# Design review: a nanobody against a Catenulispora ABM domain-containing protein

Target sequence: MSILSHARFTASEGQTESFERIIAELAARAIAEPGTLMYRFFRGTPGTYAVIEQYADAEAAQAHQAANADLLAQIDGCTKEVSITLHGPVGPEIREWAQQAPNVTLFEEPI

Starting nanobody, numbered sequentially along the chain: EVQLVESGGGLVQAGGSLRLSCVASGINISGLFMAWYRQPPGNERDWVATIDGDTLSYADSVKGRFTVSRDNAKNTLYLQMNSLEPEDTATYYCWDHPRRIWGQGTLVTVSS

Co-folded model of the target and the binder:
């Protein structure tokens, strides 16, 4: 069963150009990842963004993070706020991460 | 309360070495996505290095000179800085990605 993620970002003041440059590179890498089924960014009100992500399974989601740790850290450096909602059977490693992350909400059980 | 405390900064001559420490309390850092950033005087905070589990990444400007590592027993993140250049002068910050918190910073000054 696939993993679905929705993240919402507010870029740091004066850093929207940098933020958009980094997410463009991230999206380009994500398209090439075998287990990444969808990875699309959207612009909201000025300085705000959302990404919709779909992974084949928990292993694919972990592989995405490992492959892109450099770009994810760079995004952190230009992000004032982020919130993340995760859906699906994420497994123990992602669950443990989500439990330590106050900005992450987890919904594992499908209806 | 979760805290990150950086130390090990100081004045060093160009070509020298320093090791920075980031001691965490209130959170177990084993396996966590953590990073080092630096803020040069009068400039924005720049990414330096990342550790996520066993995966290490470095900014191009520090590759080959800096090494990030973690000691789980001491709950401490390290940044080994070799072949320091005046352009490395900055306040260095530890970052905890899961909780999105910064340390207070430690100043590194590299003299020519």

All structures and binding effects here were computed, not measured, and may be mistaken.

Candidate 1. Phe33→Gln/Thr50→Ile changed CDR1 and CDR2 of the binder. Phe33 had rested against helical target residues Ala69, Leu72 and Ala73, while Thr50 grazed both alanines. The variant looked like a far worse binder in prediction than the baseline, the best design so far. No reliable pose emerged. Losing an aromatic cover for this nonpolar patch may have mattered, but the edits were not separated.

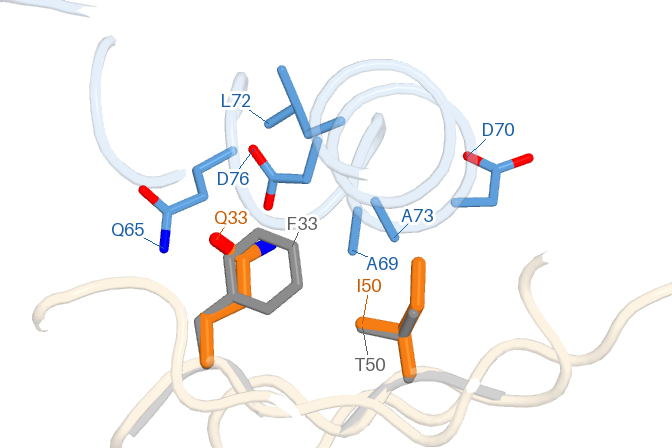
Phe33→Gln/Thr50→Ile overlaid on the baseline pose near target Ala69, Leu72 and Ala73, with old side chains gray, new ones orange and target residues blue. In every panel, a dashed line is a polar contact in that particular model; a bond that most other predictions lack is treated as absent in the text.

Candidate 2. Asp52→Asn/Ser57→Ala altered two CDR2 contacts: Asp52 had hydrogen-bonded to target Gln65, and Ser57 had touched target Asp70. With the pair introduced, predicted binding declined sharply. The complex could not be modelled with confidence, leaving either edit potentially responsible.

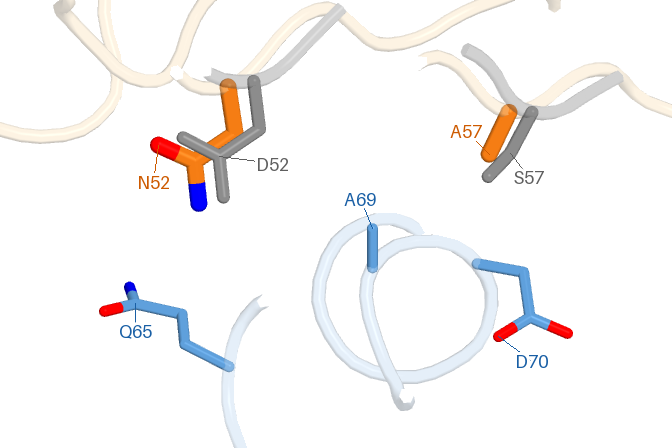
Asp52→Asn/Ser57→Ala beside target Gln65, Ala69 and Asp70.

Candidate 3. His97→Arg replaced a CDR3 residue that hydrogen-bonded to target Asp76. The computed binding call was a large loss, with no dependable pose. Although arginine complements aspartate in charge, its length may not have suited the site.

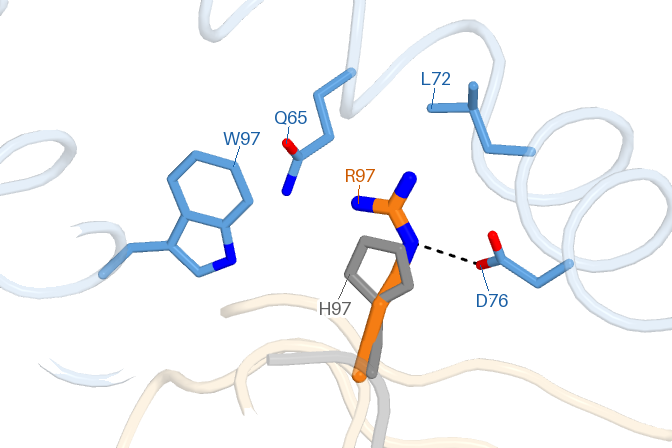
His97→Arg near target Leu72, Asp76 and Trp97.

Candidate 4. Arg100→Lys changed the CDR3 residue that formed a salt bridge with target Asp76 and leaned on Val82 in a target strand. Relative to the baseline, it greatly weakened the predicted association, and placement became uncertain. Lysine kept the charge, suggesting that arginine's reach or flat, multiply hydrogen-bonding tip mattered too.

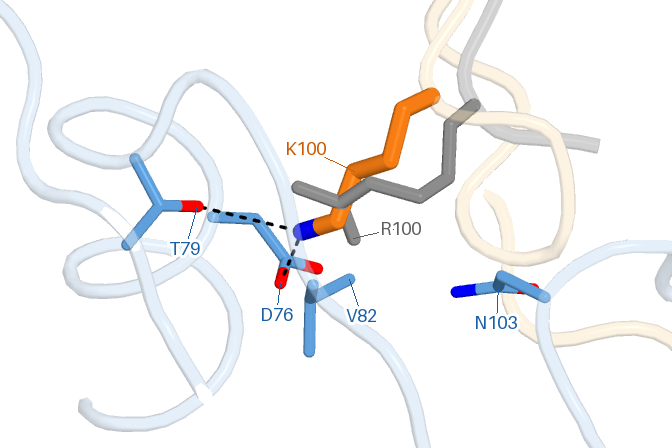
Arg100→Lys near target Asp76 and Val82.

Candidate 5. Arg99→Ser shortened a CDR3 side chain lying against target Gln100. The variant was predicted to be a much poorer binder and had no trustworthy pose. Serine was probably too short to preserve that contact.

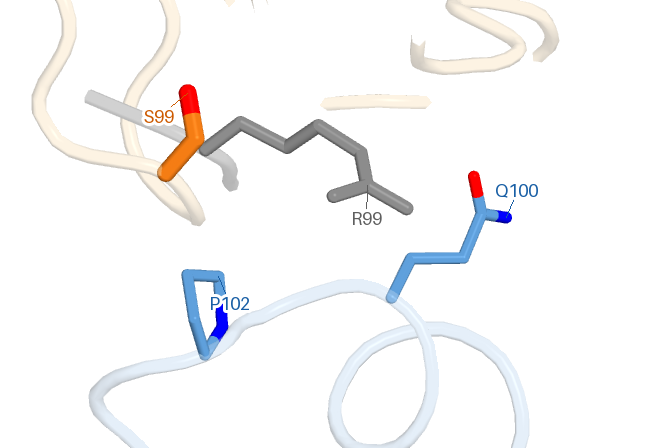
Arg99→Ser beside target Gln100 and Pro102.

Candidate 6. Thr50→Asn changed the binder's light contact with target Ala69 and Ala73. When it was introduced, modelled binding fell steeply and no clear pose remained. A polar amide may have been a poor partner for two methyl groups, though so faint a contact hardly explained the size of the drop.

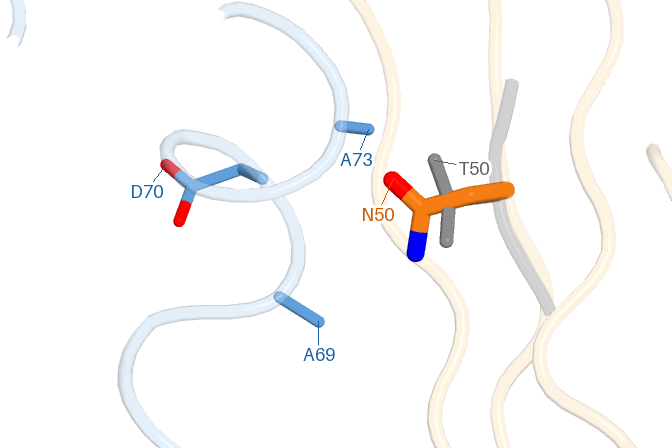
Thr50→Asn facing target Ala69, Asp70 and Ala73.

Candidate 7. Arg100→Glu reversed the binder's charge at the salt bridge to target Asp76. The predicted call was a heavy loss, without a credible complex. Repulsion between the acids was plausible, although the lysine result had already suggested that more than charge was involved.

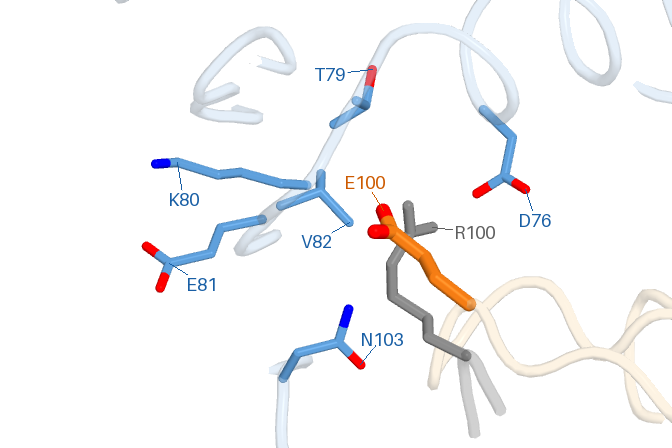
Arg100→Glu near target Asp76, Glu81 and Val82.

Candidate 8. Phe33→Arg replaced the binder's ring over target Ala69, Leu72 and Ala73. It markedly weakened the computed association, and the binding mode was unresolved. A flexible, charged side chain probably covered this nonpolar patch poorly.

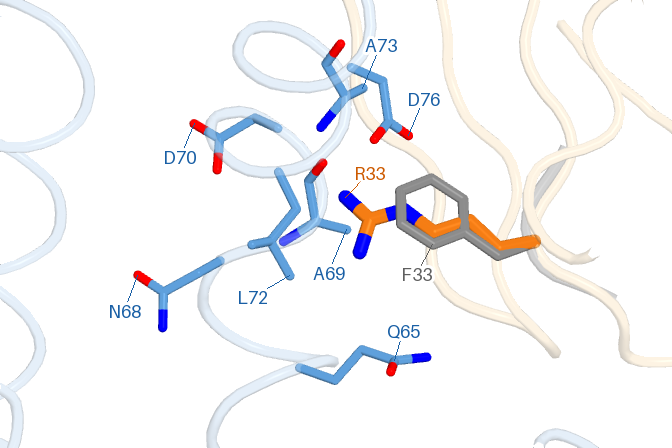
Phe33→Arg overlaid on the baseline pose near target Ala69, Leu72 and Ala73.

Candidate 9. Asp52→Leu exchanged the binder's hydrogen-bond partner for target Gln65 for a nonpolar residue. The variant looked like a better binder in prediction and became the baseline. Leu52 nestled against target Gln65, Ala66 and Ala69. Covering these small helical residues, with no charge to strip of water, probably outweighed the lost bond.

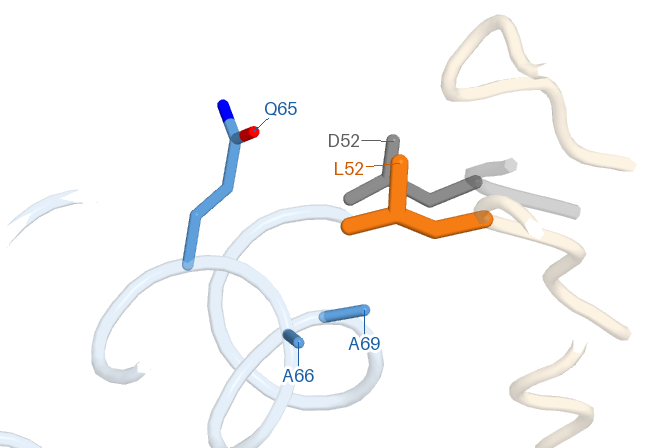
Asp52→Leu beside target Gln65, Ala66 and Ala69.

Candidate 10. His97→Tyr put a larger ring where the binder hydrogen-bonded to target Asp76. With this edit, predicted binding declined severely and no pose was convincing. Like arginine, tyrosine could donate a hydrogen bond but reached farther, pointing to a need for histidine's compact geometry.

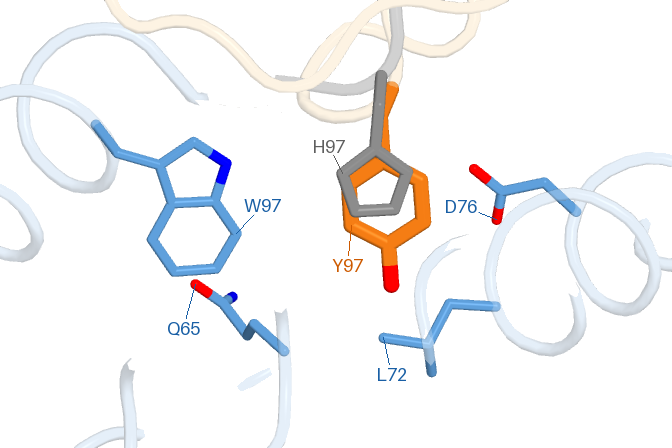
His97→Tyr near target Leu72, Asp76 and Trp97.

Candidate 11. Phe33→Leu/Thr50→Tyr shrank one binder residue and enlarged another. In the current baseline, Phe33 covered target Gln65, Ala69, Leu72 and Ala73, and Thr50 sat against both alanines. The computed call was a major loss, with the docking uncertain. Leucine may have covered too little, or tyrosine may have crowded the helix.

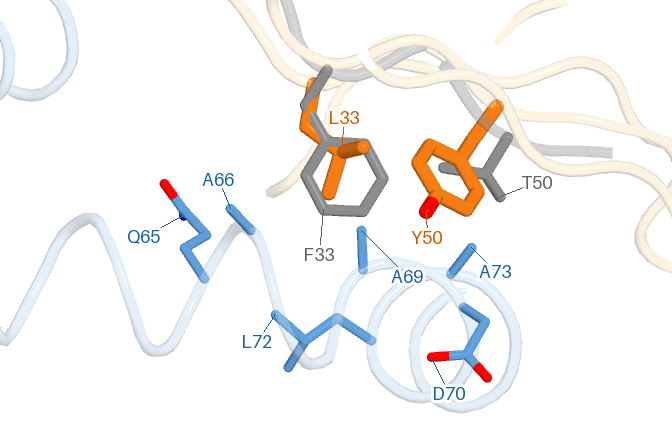
Phe33→Leu/Thr50→Tyr near target Gln65, Ala69, Leu72 and Ala73.

Candidate 12. Leu52→Met/Arg99→Leu changed the binder's contact with target Gln65, Ala66 and Ala69, along with an arginine that now hydrogen-bonded to target Gln100. The pair strongly weakened the predicted association and gave no reliable structure. Leucine could not make that bond, and serine had also fared badly at position 99, so methionine's own effect remained unknown.

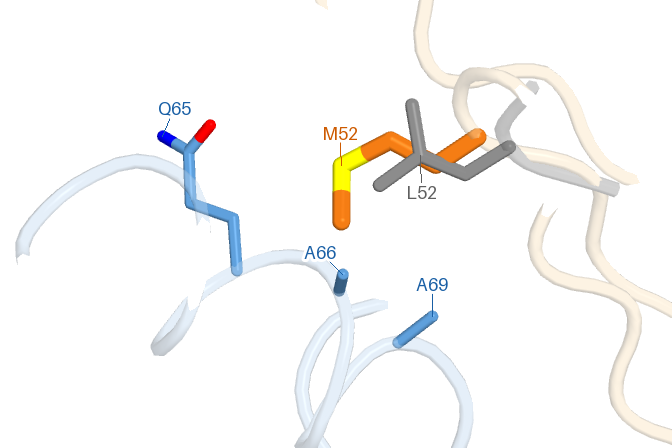
Leu52→Met beside target Gln65, Ala66 and Ala69.

Candidate 13. Ser57→Ile enlarged the CDR2 residue touching target Asp70. The variant was modelled as a far worse binder, with no settled pose. A bulky hydrocarbon was probably a poorer neighbour for the carboxylate than a small hydroxyl.

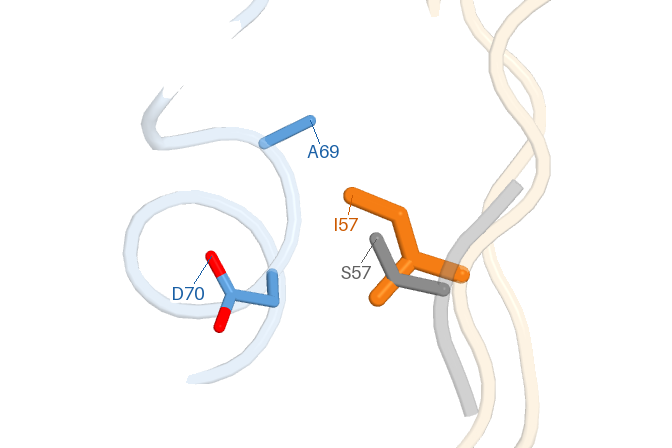
Ser57→Ile beside target Ala69 and Asp70.

Candidate 14. Thr55→Val/Pro98→Val changed CDR2 and CDR3. Thr55 had only brushed target Ala66, while Pro98 lay against target Trp97. With both introduced, predicted binding improved greatly, and this became the baseline. Val55 still only brushed Ala66, but Val98 reached target Trp97, Gln100 and Ala101. That broader contact was a plausible explanation, though neither edit was tested alone.

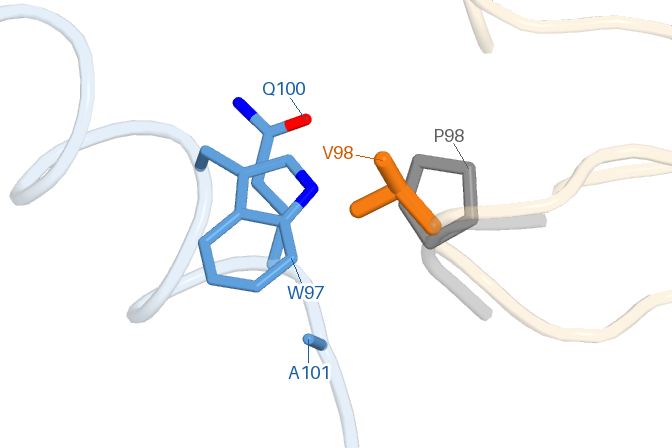
Pro98→Val beside target Trp97, Gln100 and Ala101.

Candidate 15. Val55→Phe enlarged the binder residue skimming target Ala66. The predicted binding call was a loss. Phe55 rested against target Ala69, but the new contact did not explain the decline; the ring may have fitted awkwardly in this loop.

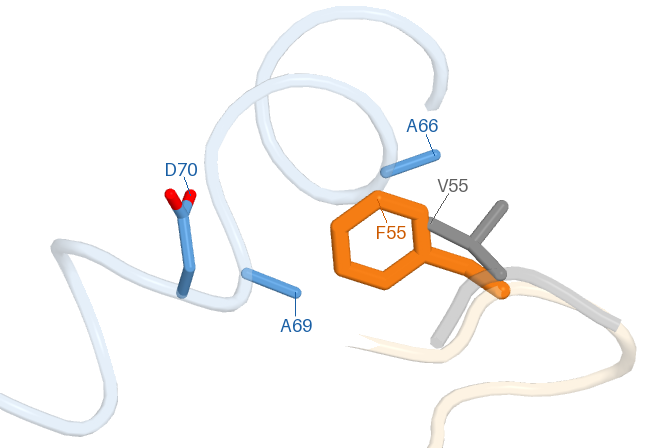
Val55→Phe near target Ala66, Ala69 and Asp70.

Candidate 16. Thr50→Ser/Val55→Gly trimmed two CDR2 residues, the first lying against target Ala69 and Ala73 and the second just reaching target Ala66. Relative to the baseline, the pair weakened the computed association. Ser50 only grazed its alanines, and Gly55 made no lasting contact. Reduced nonpolar coverage or a looser loop could have contributed.

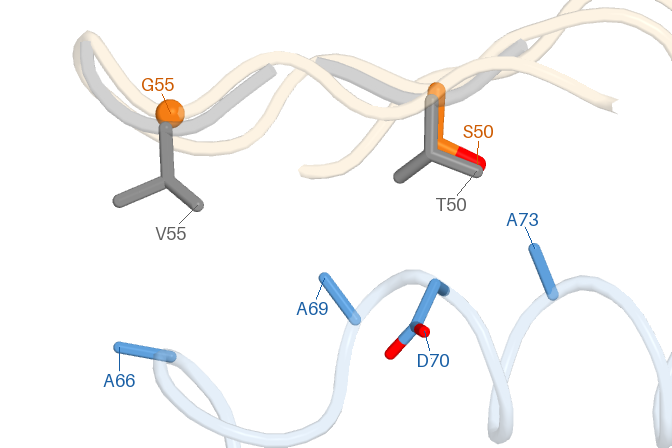
Thr50→Ser/Val55→Gly near target Ala66, Ala69 and Ala73.

Candidate 17. Phe33→Trp/Val98→Ile enlarged two binder residues. Phe33 had covered target Gln65, Ala69, Leu72 and Ala73, and Val98 had met target Trp97, Gln100 and Ala101. The variant looked like a much worse binder in prediction. Trp33 kept only Leu72, and Ile98 lost Gln100. Binder framework residue Tyr37 also lost its packing against target Ala73 and Gly77, and binder Leu52 no longer touched target Gln65. The added bulk may have prevented close seating.

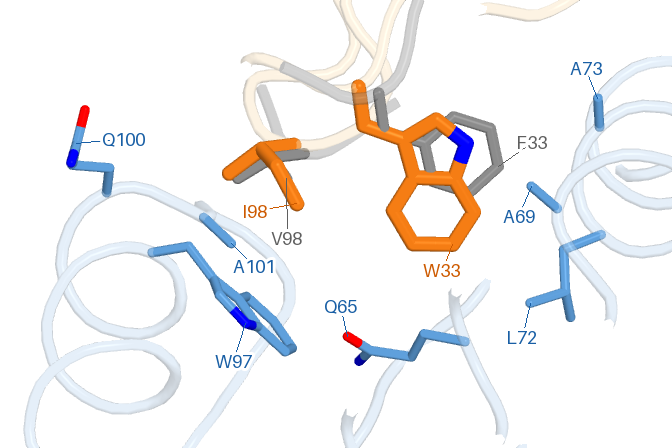
Phe33→Trp/Val98→Ile near target Leu72, Trp97 and Ala101.

Candidate 18. Phe33→Arg/Leu52→Phe changed two binder residues that shared target Gln65 and Ala69, with Phe33 also covering Leu72 and Ala73, and Leu52 covering Ala66. With these edits, predicted binding dropped sharply, and the pose shifted. Arg33 formed a salt bridge with target Asp76, touched Leu72 and hydrogen-bonded to its backbone, while Phe52 met target Gln65, Ala69 and Leu72. Binder Trp47 and Thr50 gained contacts with target Asp76, but binder Tyr37 lost target Ala73 and Gly77, including its backbone hydrogen bond. The new polar contacts apparently did not repay the loss of the original fit.

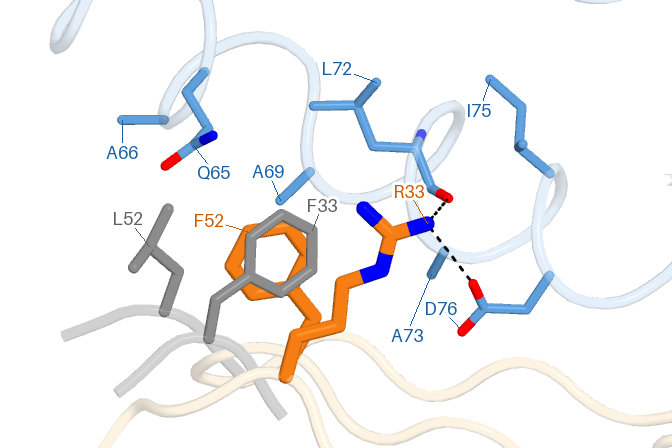
Phe33→Arg/Leu52→Phe near target Gln65, Ala69, Leu72 and Asp76.

Candidate 19. Leu32→Lys/Val98→Ala changed a CDR1 residue with no persistent target contact and the valine against target Trp97, Gln100 and Ala101. The computed call was essentially no change, so the baseline stayed. Lys32 formed a salt bridge with target Glu96, Ala98 kept only Trp97, and binder Arg99 lost its hydrogen bond to target Gln100. Gains and losses may have cancelled, or both edits may have mattered little.

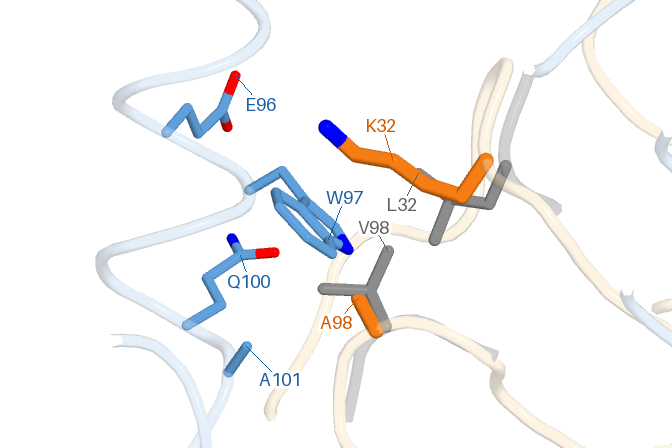
Leu32→Lys/Val98→Ala near target Glu96, Trp97, Gln100 and Ala101.

The best design overall was candidate 14, carrying Asp52→Leu/Thr55→Val/Pro98→Val. It had a confidently modelled interface and was predicted to bind far better than the starting nanobody.

Final sequence: EVQLVESGGGLVQAGGSLRLSCVASGINISGLFMAWYRQPPGNERDWVATILGDVLSYADSVKGRFTVSRDNAKNTLYLQMNSLEPEDTATYYCWDHVRRIWGQGTLVTVSS

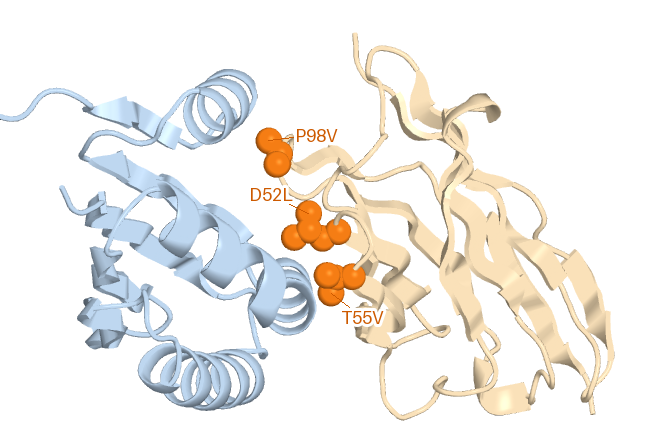
The final complex, with the target pale blue, the binder pale orange and side chains that differ from the start as orange spheres.

The predictions favored closely fitted nonpolar coverage of the target's helical face from Gln65 to Ala73, supplied by binder Phe33, Thr50 and Leu52, with a small polar Ser57 beside target Asp70. The binder's framework also contributed, although it was never edited: Tyr37 hydrogen-bonded to the backbone of target Ala73, Trp47 lay against target Asp70, Ala73 and Gln74, and Glu44 hydrogen-bonded to target Gln15.

Target Asp76 was the polar anchor, held by binder Trp95, His97 and Arg100, and the models accepted none of the substitutes tried for the latter two. Near target Trp97, Gln100 and Ala101, they favored a compact nonpolar residue at binder position 98 and arginine at 99. The best design had valine at both 55 and 98, though their separate contributions were unresolved.

The predictions argued against replacing binder Phe33, adding bulk at positions 55, 57 or 97, swapping Arg100 even for lysine, or accepting new salt bridges at the cost of Tyr37's hold on the target helix.